# Substitutions in a minibinder against a polymerase nucleotidyl transferase domain-containing protein

The target is a polymerase nucleotidyl transferase domain-containing protein from the PVC group.

Target sequence (possibly a single domain): MACEQAAAVYGESAMRLEELKKHTKRLCEEQHVRRLDLFGSRARHDARKGSDYDFVAEFEQLAPEEFGRYYFDLLHGLEDMLHAPVDLLTYEGIRKPALRENIERQRVKIYERQD

Starting binder sequence: MDEEAFELLLELAEALGLDPKDAKKSFKKNPTPFVSNMFGFFFQNFKDDEDVDDEEKLEIIKKFTKLMRLVRKARKKQ

In silico complex, binder last:
């Protein structure tokens, strides 16, 4: 649902989503990511030109220094791939049920580790 | 490194209880690993902290992200 209107407008969004998933697979594996989801205006198809991409990730359990490194490597890898600003949240850092429910309602799965 | 980066660094150092002179010195020596390590320790200490709400955590994360973007931009000019 989240990508259908974008595909209708530009004719490229469905192919770009599949390409996004392919490219993020390697990035997520390299950065110890278990799960990556898109949410926000890009997932809802109401993004304005130049809007950020909003992602939420679950990382493996990592030491603080490793987490910091992998977090920013993932963030910058996504920005380089998308040529747009990225906001990156983590499931571990979201405590309020209302915020989590809002993300769950609109999320589009980008990556999930298959182990 | 521009003045905005140092201002953000000092704001974050104060928020995390770091000595500003030591933080600035370490940042100048190795900017990228210093900021990423600050972020990692911030996250581990604050992800479960009930006294800091999600919106406050997000604002601090945005400051880290902005700082790291400035560091990355400055490094590319090298």
């Amino acid at each position: 649902m989240a990508c259908e209107q974008a595909a209708a407008v530009y004719g490229e969004s469905a192919m770009r989503l599949e390409e996004l998933k392919k490219h993020t697979k390697r990035l997520c594996e390299e950065q110890h990511v278990r799960r990556l989801d898109l949410f926000g205006s890009r997932a809802r198809h109401d993004a304005r030109k130049g809007s950020d991409y909003d992602f939420v990730a679950e990382f493996e359990q990592l030491a603080p220094e490793e987490f910091g490194r992998y977090y920013f490597d993932l963030l910058h890898g996504l920005e380089d791939m998308l040529h747009a600003p990225v906001d990156l949240l983590t499931y571990e850092g979201i405590r309020k049920p209302a915020l989590r429910e809002n993300i769950e309602r609109q999320r589009v799965k980008i990556y999930e580790r298959q182990d | 490194m521009d003045e905005e980066a140092f201002e953000l660094l000092l704001e974050l150092a104060e928020a995390l209880g770091l000595d500003p002179k030591d933080a600035k010195k370490s940042f100048k020596k190795n900017p990228t690993p210093f900021v990423s390590n600050m972020f990692g320790f911030f996250f581990q200490n604050f992800k479960d902290d009930e006294d800091v709400d999600d919106e406050e955590k997000l604002e601090i994360i945005k400051k880290f992200t902005k700082l790291m973007r400035l560091v990355r931009k400055a490094r590319k000019k090298q």

All structures and outcomes described here are computational predictions, and none has been measured experimentally.

## 1. F41W+K47Y

The starting binder is the first baseline. In its helix 3, F41 rests against target P64, while K47 grazes target E92 and R95. The mutant is predicted to bind worse and is set aside. Y47 lies against target E92 and G93, but W41 keeps little contact with P64. The larger indole may fit the proline poorly, although either substitution could be responsible.

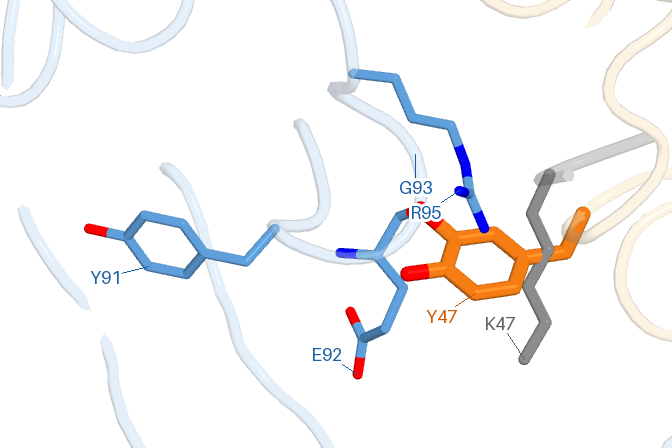
K47Y, with the old side chain in gray, the new one in orange, and target Y91, E92, G93 and R95 in blue. The close-ups each come from a single predicted structure, whose polar contacts are dashed; the text goes by what most predictions agree on, which may be fewer bonds.

## 2. G40F

Binder G40, in helix 3, lightly contacts target P64, F67 and G68. With phenylalanine here, predicted binding is far worse, and the baseline stands. The complex cannot be modelled reliably, so the new contacts are unknown. Glycine probably allows a close approach to the target that leaves no room for a ring.

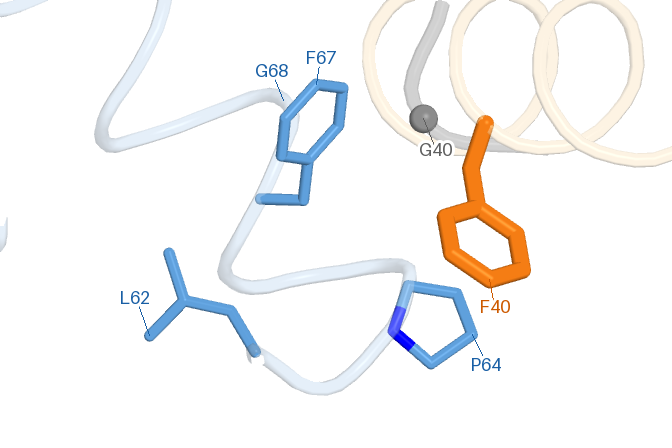
G40F with target L62, P64, F67 and G68.

## 3. F46L

F46, also in binder helix 3, has no consistent target contact. The mutant is predicted to bind about as well as the baseline and is not kept. L46 likewise finds no partner, which may explain the tolerance. A salt bridge between binder E55 and target K96 disappears at no evident cost.

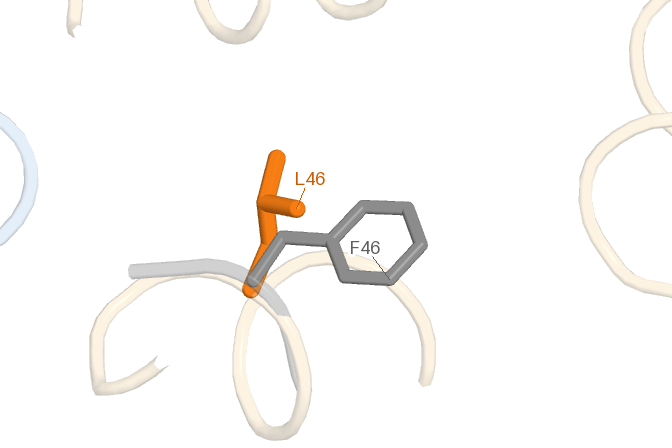
F46L, with no target residue close enough to draw.

## 4. F39A+D54S

Binder F39, in helix 3, nestles against target F67, Y71 and F72. Binder D54, in helix 4, contacts the target loop at I94, R95 and K96 and hydrogen-bonds to the backbone of the last two. The pair is predicted to bind far worse and is rejected.

A39 reaches only F72, and S54 merely brushes R95 and K96. Binder S36 and N37 lose their contacts, while binder F43 trades target E92 for Y71. Both the lost aromatic packing and the lost hydrogen bonds plausibly contribute.

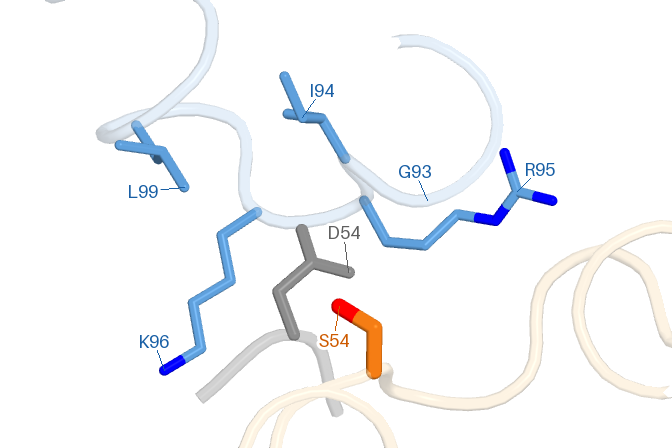
D54S with target G93, I94, R95, K96 and L99.

## 5. F41N+R72N

Binder F41 covers target P64, and binder R72, in helix 4, lies along target H76 and forms a salt bridge with D80. Predicted binding is worse, so neither substitution is retained. N41 scarcely reaches P64, while N72 hydrogen-bonds to H76 but lacks the salt bridge. The new bond apparently cannot repay the combined loss of packing and charge pairing.

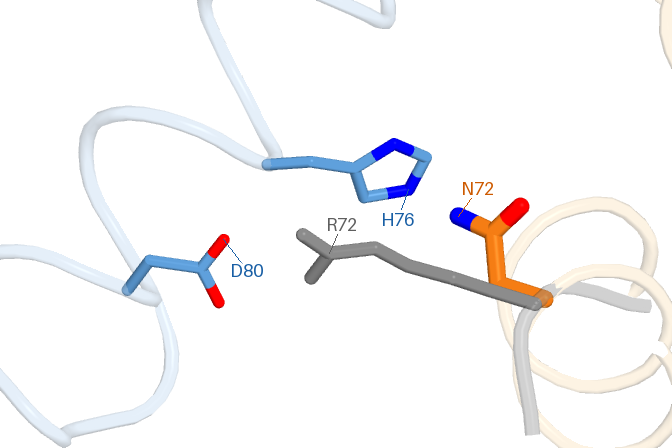
R72N with target H76 and D80.

## 6. S36E

In binder helix 3, S36 sits against target G68. Glutamate leaves predicted binding essentially unchanged, and the baseline keeps serine. E36 contacts target R69 as well as G68, but approaches the negatively charged target D73. Added contact and repulsion may cancel.

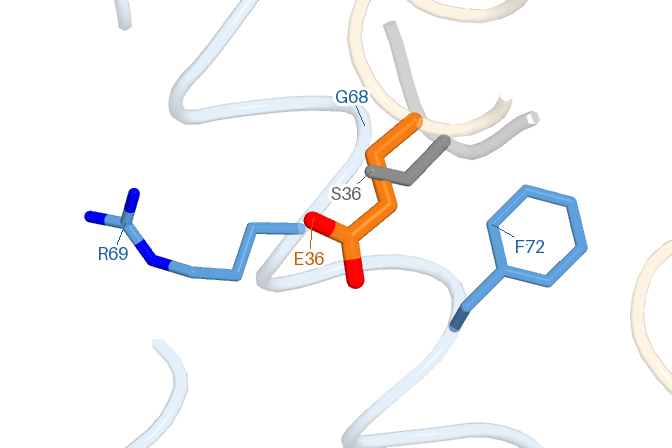
S36E with target G68, R69 and F72.

## 7. F39L

This substitution replaces only the binder ring that meets target F67, Y71 and F72. The mutant is predicted to bind far worse and is discarded. L39 holds Y71 and F72 but loses F67. Binder V35 gains contact with F72, while binder F41 and F43 loosen from target P64 and E92, respectively. Hydrophobicity alone seems insufficient: this aromatic cluster probably needs a broad, flat ring, which neither leucine nor alanine supplies.

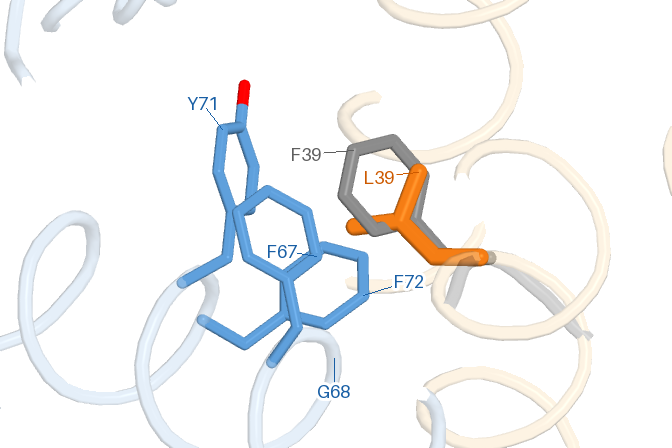
F39L with target F67, G68, Y71 and F72.

## 8. F41Y+T65I

Binder F41 contacts target P64, and binder T65, in helix 4, contacts target L75. This mutant is predicted to bind better and becomes the baseline. Y41 spans target P64 and E65, and I65 stays against L75, although the salt bridge from binder E55 to target K96 is lost. Tyrosine may help by extending the ring's reach, and isoleucine by offering the leucine a wholly nonpolar partner. Their contributions cannot be separated.

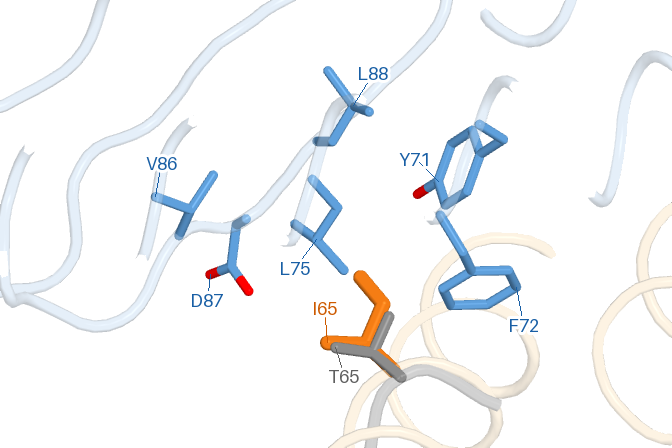
T65I with target Y71, F72, L75, V86, D87 and L88.

## 9. E50R+F64L

E50, in a binder loop, forms a salt bridge with target R95, while F64, in binder helix 4, skims target F72. Little changes in predicted binding, and the pair is not adopted. R50 and L64 touch those partners only lightly. Binder I65 gains contact with F72, but binder D54 loses its hydrogen bonds to the target backbone, and binder F43 loses target E92. Either these interactions are dispensable or the new packing compensates for them.

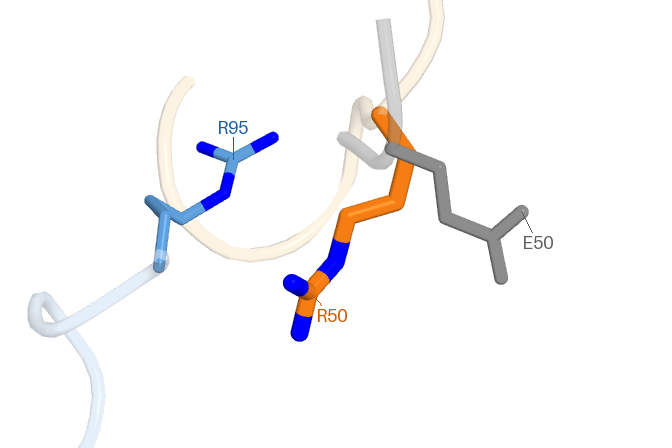
E50R with target R95.

## 10. N37H+Y41H

In binder helix 3, N37 meets target E65, and Y41 meets both P64 and E65. The double histidine mutant is predicted to bind worse, leaving the baseline in place. H37 preserves its contact, whereas H41 retains only P64. The smaller ring at position 41 may cover this patch less well, though an effect of H37 cannot be excluded.

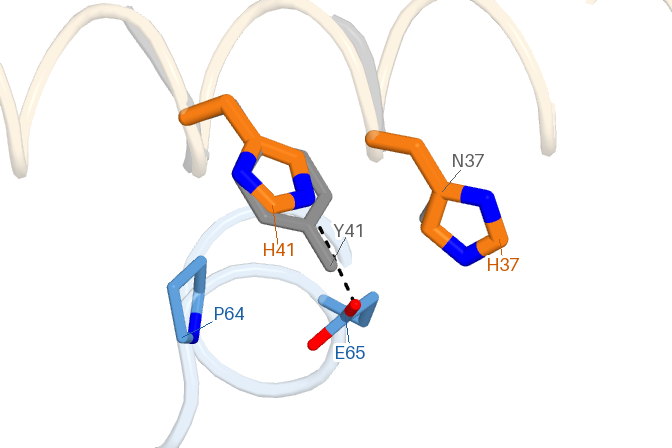
N37H+Y41H with target P64 and E65.

## 11. K47A+M68E

Binder K47 makes glancing contact with target E92 and R95, and binder M68, in helix 4, lies against target F72 and H76. The model predicts far worse binding, and both substitutions are dropped. A47 grazes target E92 and G93. E68 keeps both of methionine's partners and adds a hydrogen bond to H76, so the contacts alone do not explain the decline. One possible cause is the cost of stripping water from a carboxylate beside a phenyl ring.

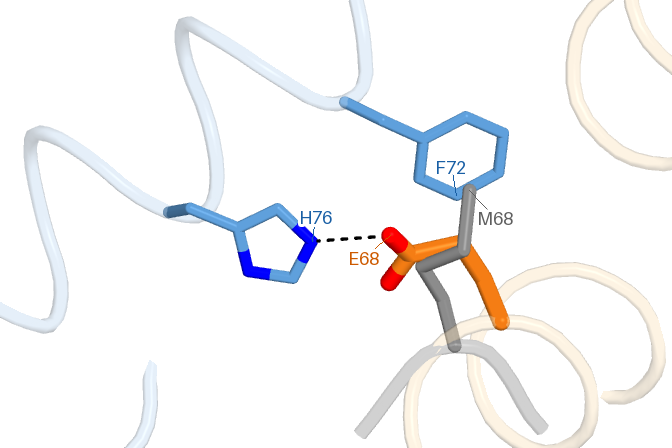
M68E with target F72 and H76.

## 12. R69Q+R72I

In binder helix 4, R69 forms a salt bridge with target E79 and a hydrogen bond to the backbone of target V86. Binder R72 engages target H76 and D80. Without these arginines, the design is predicted to bind far worse and is not pursued. No dependable binding geometry emerges. Removing both positive charges opposite an acidic patch is the likely cause, although each one's share is unknown.

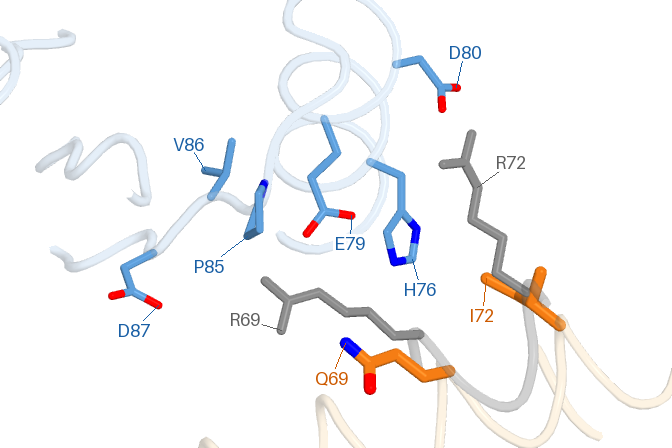
R69Q+R72I with target H76, E79, D80, P85, V86 and D87.

## 13. L58I

In the current baseline, L58 of binder helix 4 makes only marginal contact with L89, on a target strand. The isoleucine mutant is predicted to bind better and is carried forward as the baseline. I58 sits more fully against L89. Because the two side chains match in size and are both nonpolar, the gain probably comes from shape, with branching nearer the backbone suiting this surface.

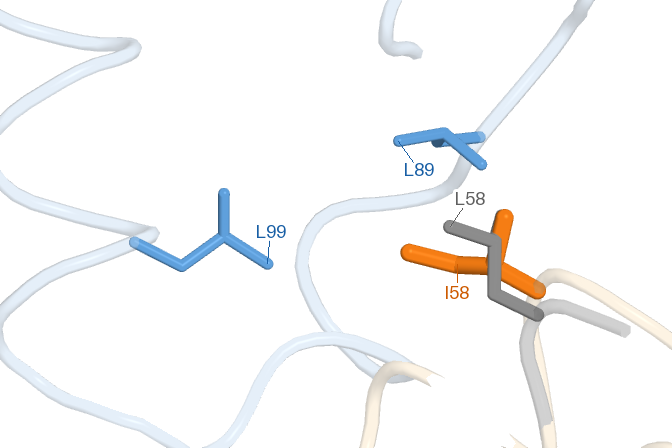
L58I with target L89 and L99.

## 14. I61L+I65D

Along binder helix 4, I61 brushes target Y71 and L88, and I65 rests on target L75. Far worse binding is predicted, so both isoleucines stay. L61 retains only a slight contact with Y71. D65 loses L75 and lies near target D87, while binder I58 loosens from target L89. An acid in a nonpolar site, close to another acid, is the likelier cause, but it is not tested alone.

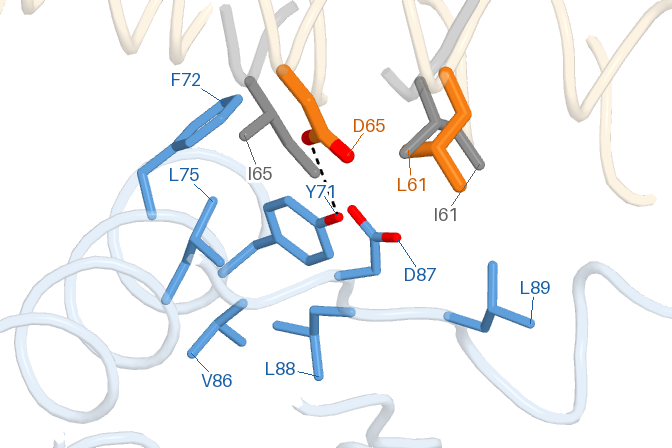
I61L+I65D with target residues including Y71, L75, D87, L88 and L89.

## 15. S36E

The substitution recurs on the updated baseline, where binder S36 still contacts target G68. It is predicted to bind neither better nor worse and is left out. E36 again adds contact with target R69 while nearing target D73, suggesting the same trade-off as before.

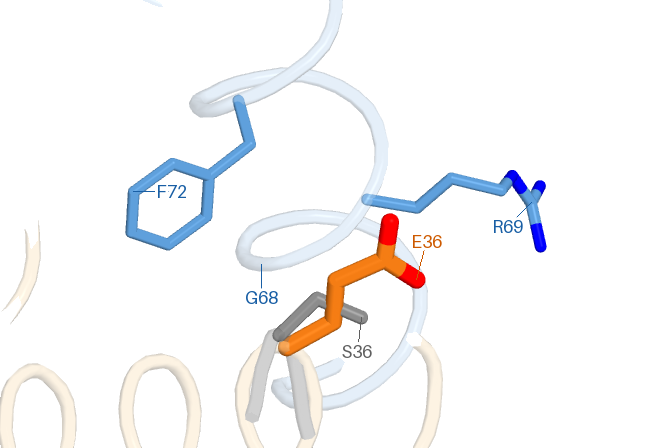
S36E beside target G68, R69 and F72.

## 16. N30G

N30 occupies a binder loop and makes no lasting contact with the target. Predicted binding stays about level, and asparagine is retained. G30 has no target partner either, so any added flexibility seems to matter little to the interface.

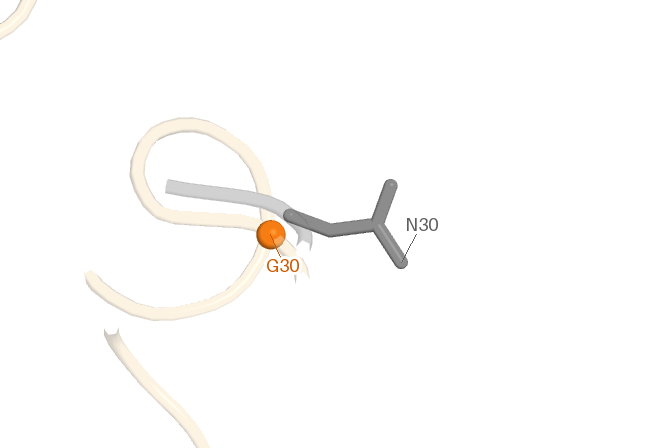
N30G, with no target residue near enough to show.

## 17. V52M+K62R

Binder loop residue V52 has no regular target partner, while K62, in binder helix 4, forms a salt bridge with target D87. The mutant is predicted to bind much like the baseline and does not replace it. M52 just reaches target R95, and R62 keeps the salt bridge while adding packing against D87. Either basic side chain appears adequate opposite this aspartate.

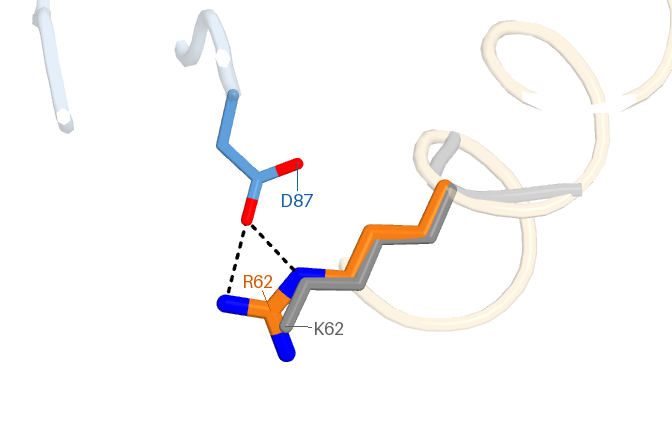
K62R with target D87.

## 18. Y41M+R72D

Binder Y41 covers target P64 and E65, and binder R72 contacts target H76 and pairs with D80. This combination is predicted to bind far worse and is rejected. M41 hardly meets P64, and D72 hydrogen-bonds to H76 without the salt bridge. Binder S36, N37 and E50 also lose their interactions with target G68, E65 and R95, respectively. Reversing the charge near D80 may cost more than neutralizing it in mutant 5, but the baselines and the residues at position 41 also differ.

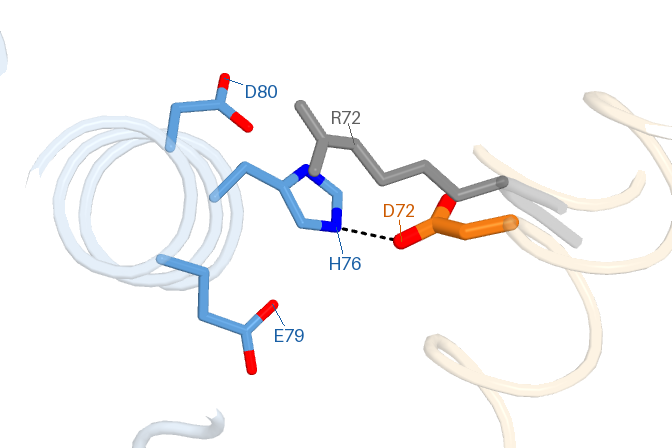
R72D with target H76, E79 and D80.

## 19. S36E+K62R

Binder S36 touches target G68, and binder K62 pairs with target D87. Together the substitutions make no appreciable difference to predicted binding, and neither is kept. E36 contacts target G68 and R69 close to D73, while R62 lies against D87 and maintains the salt bridge. The two sites behave as they did earlier, with no sign of reinforcing each other.

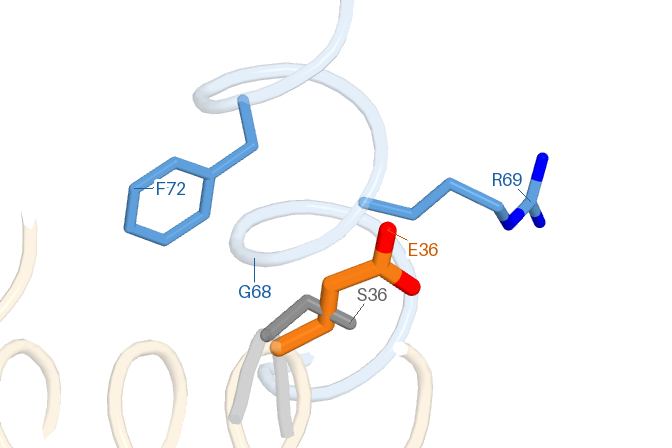
S36E near target G68, R69 and F72.

## Final design and target preferences

The best design overall is F41Y+L58I+T65I, which is predicted to bind better than the starting binder and has a confidently modelled interface.

Final binder sequence: MDEEAFELLLELAEALGLDPKDAKKSFKKNPTPFVSNMFGYFFQNFKDDEDVDDEEKIEIIKKFIKLMRLVRKARKKQ

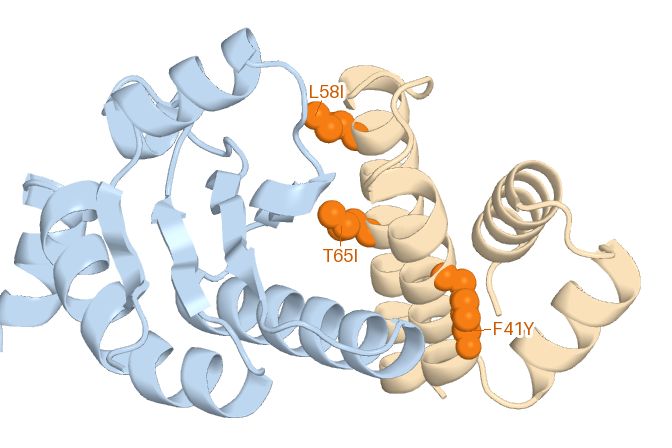
The final complex, with the target in pale blue, the binder in pale orange and the side chains that differ from the start as orange spheres.

The predictions favor a closely fitted nonpolar surface on binder helices 3 and 4, bordered by complementary charges. Single substitutions give the clearest evidence: phenylalanine at binder position 39 against target F67, Y71 and F72, glycine rather than a bulky ring at 40, and isoleucine at 58 against target L89. Paired substitutions suggest tyrosine at 41 over target P64 and E65, isoleucine at 65 against target L75, and methionine at 68 beside target F72 and H76.

Among polar contacts, the favored design sets binder R69 and R72 opposite target E79 and D80, and accepts lysine or arginine at 62 opposite target D87. Binder D54 hydrogen-bonds to the backbone of target R95 and K96, although those bonds may not be essential. Binder positions 30, 36, 46, 50, 52 and 64 tolerate the substitutions tried without predicted gain. The predictions argue against shrinking binder F39 or crowding G40 and, less directly, against placing acids at 65 or 68 or removing the arginines that face the target's acidic patch.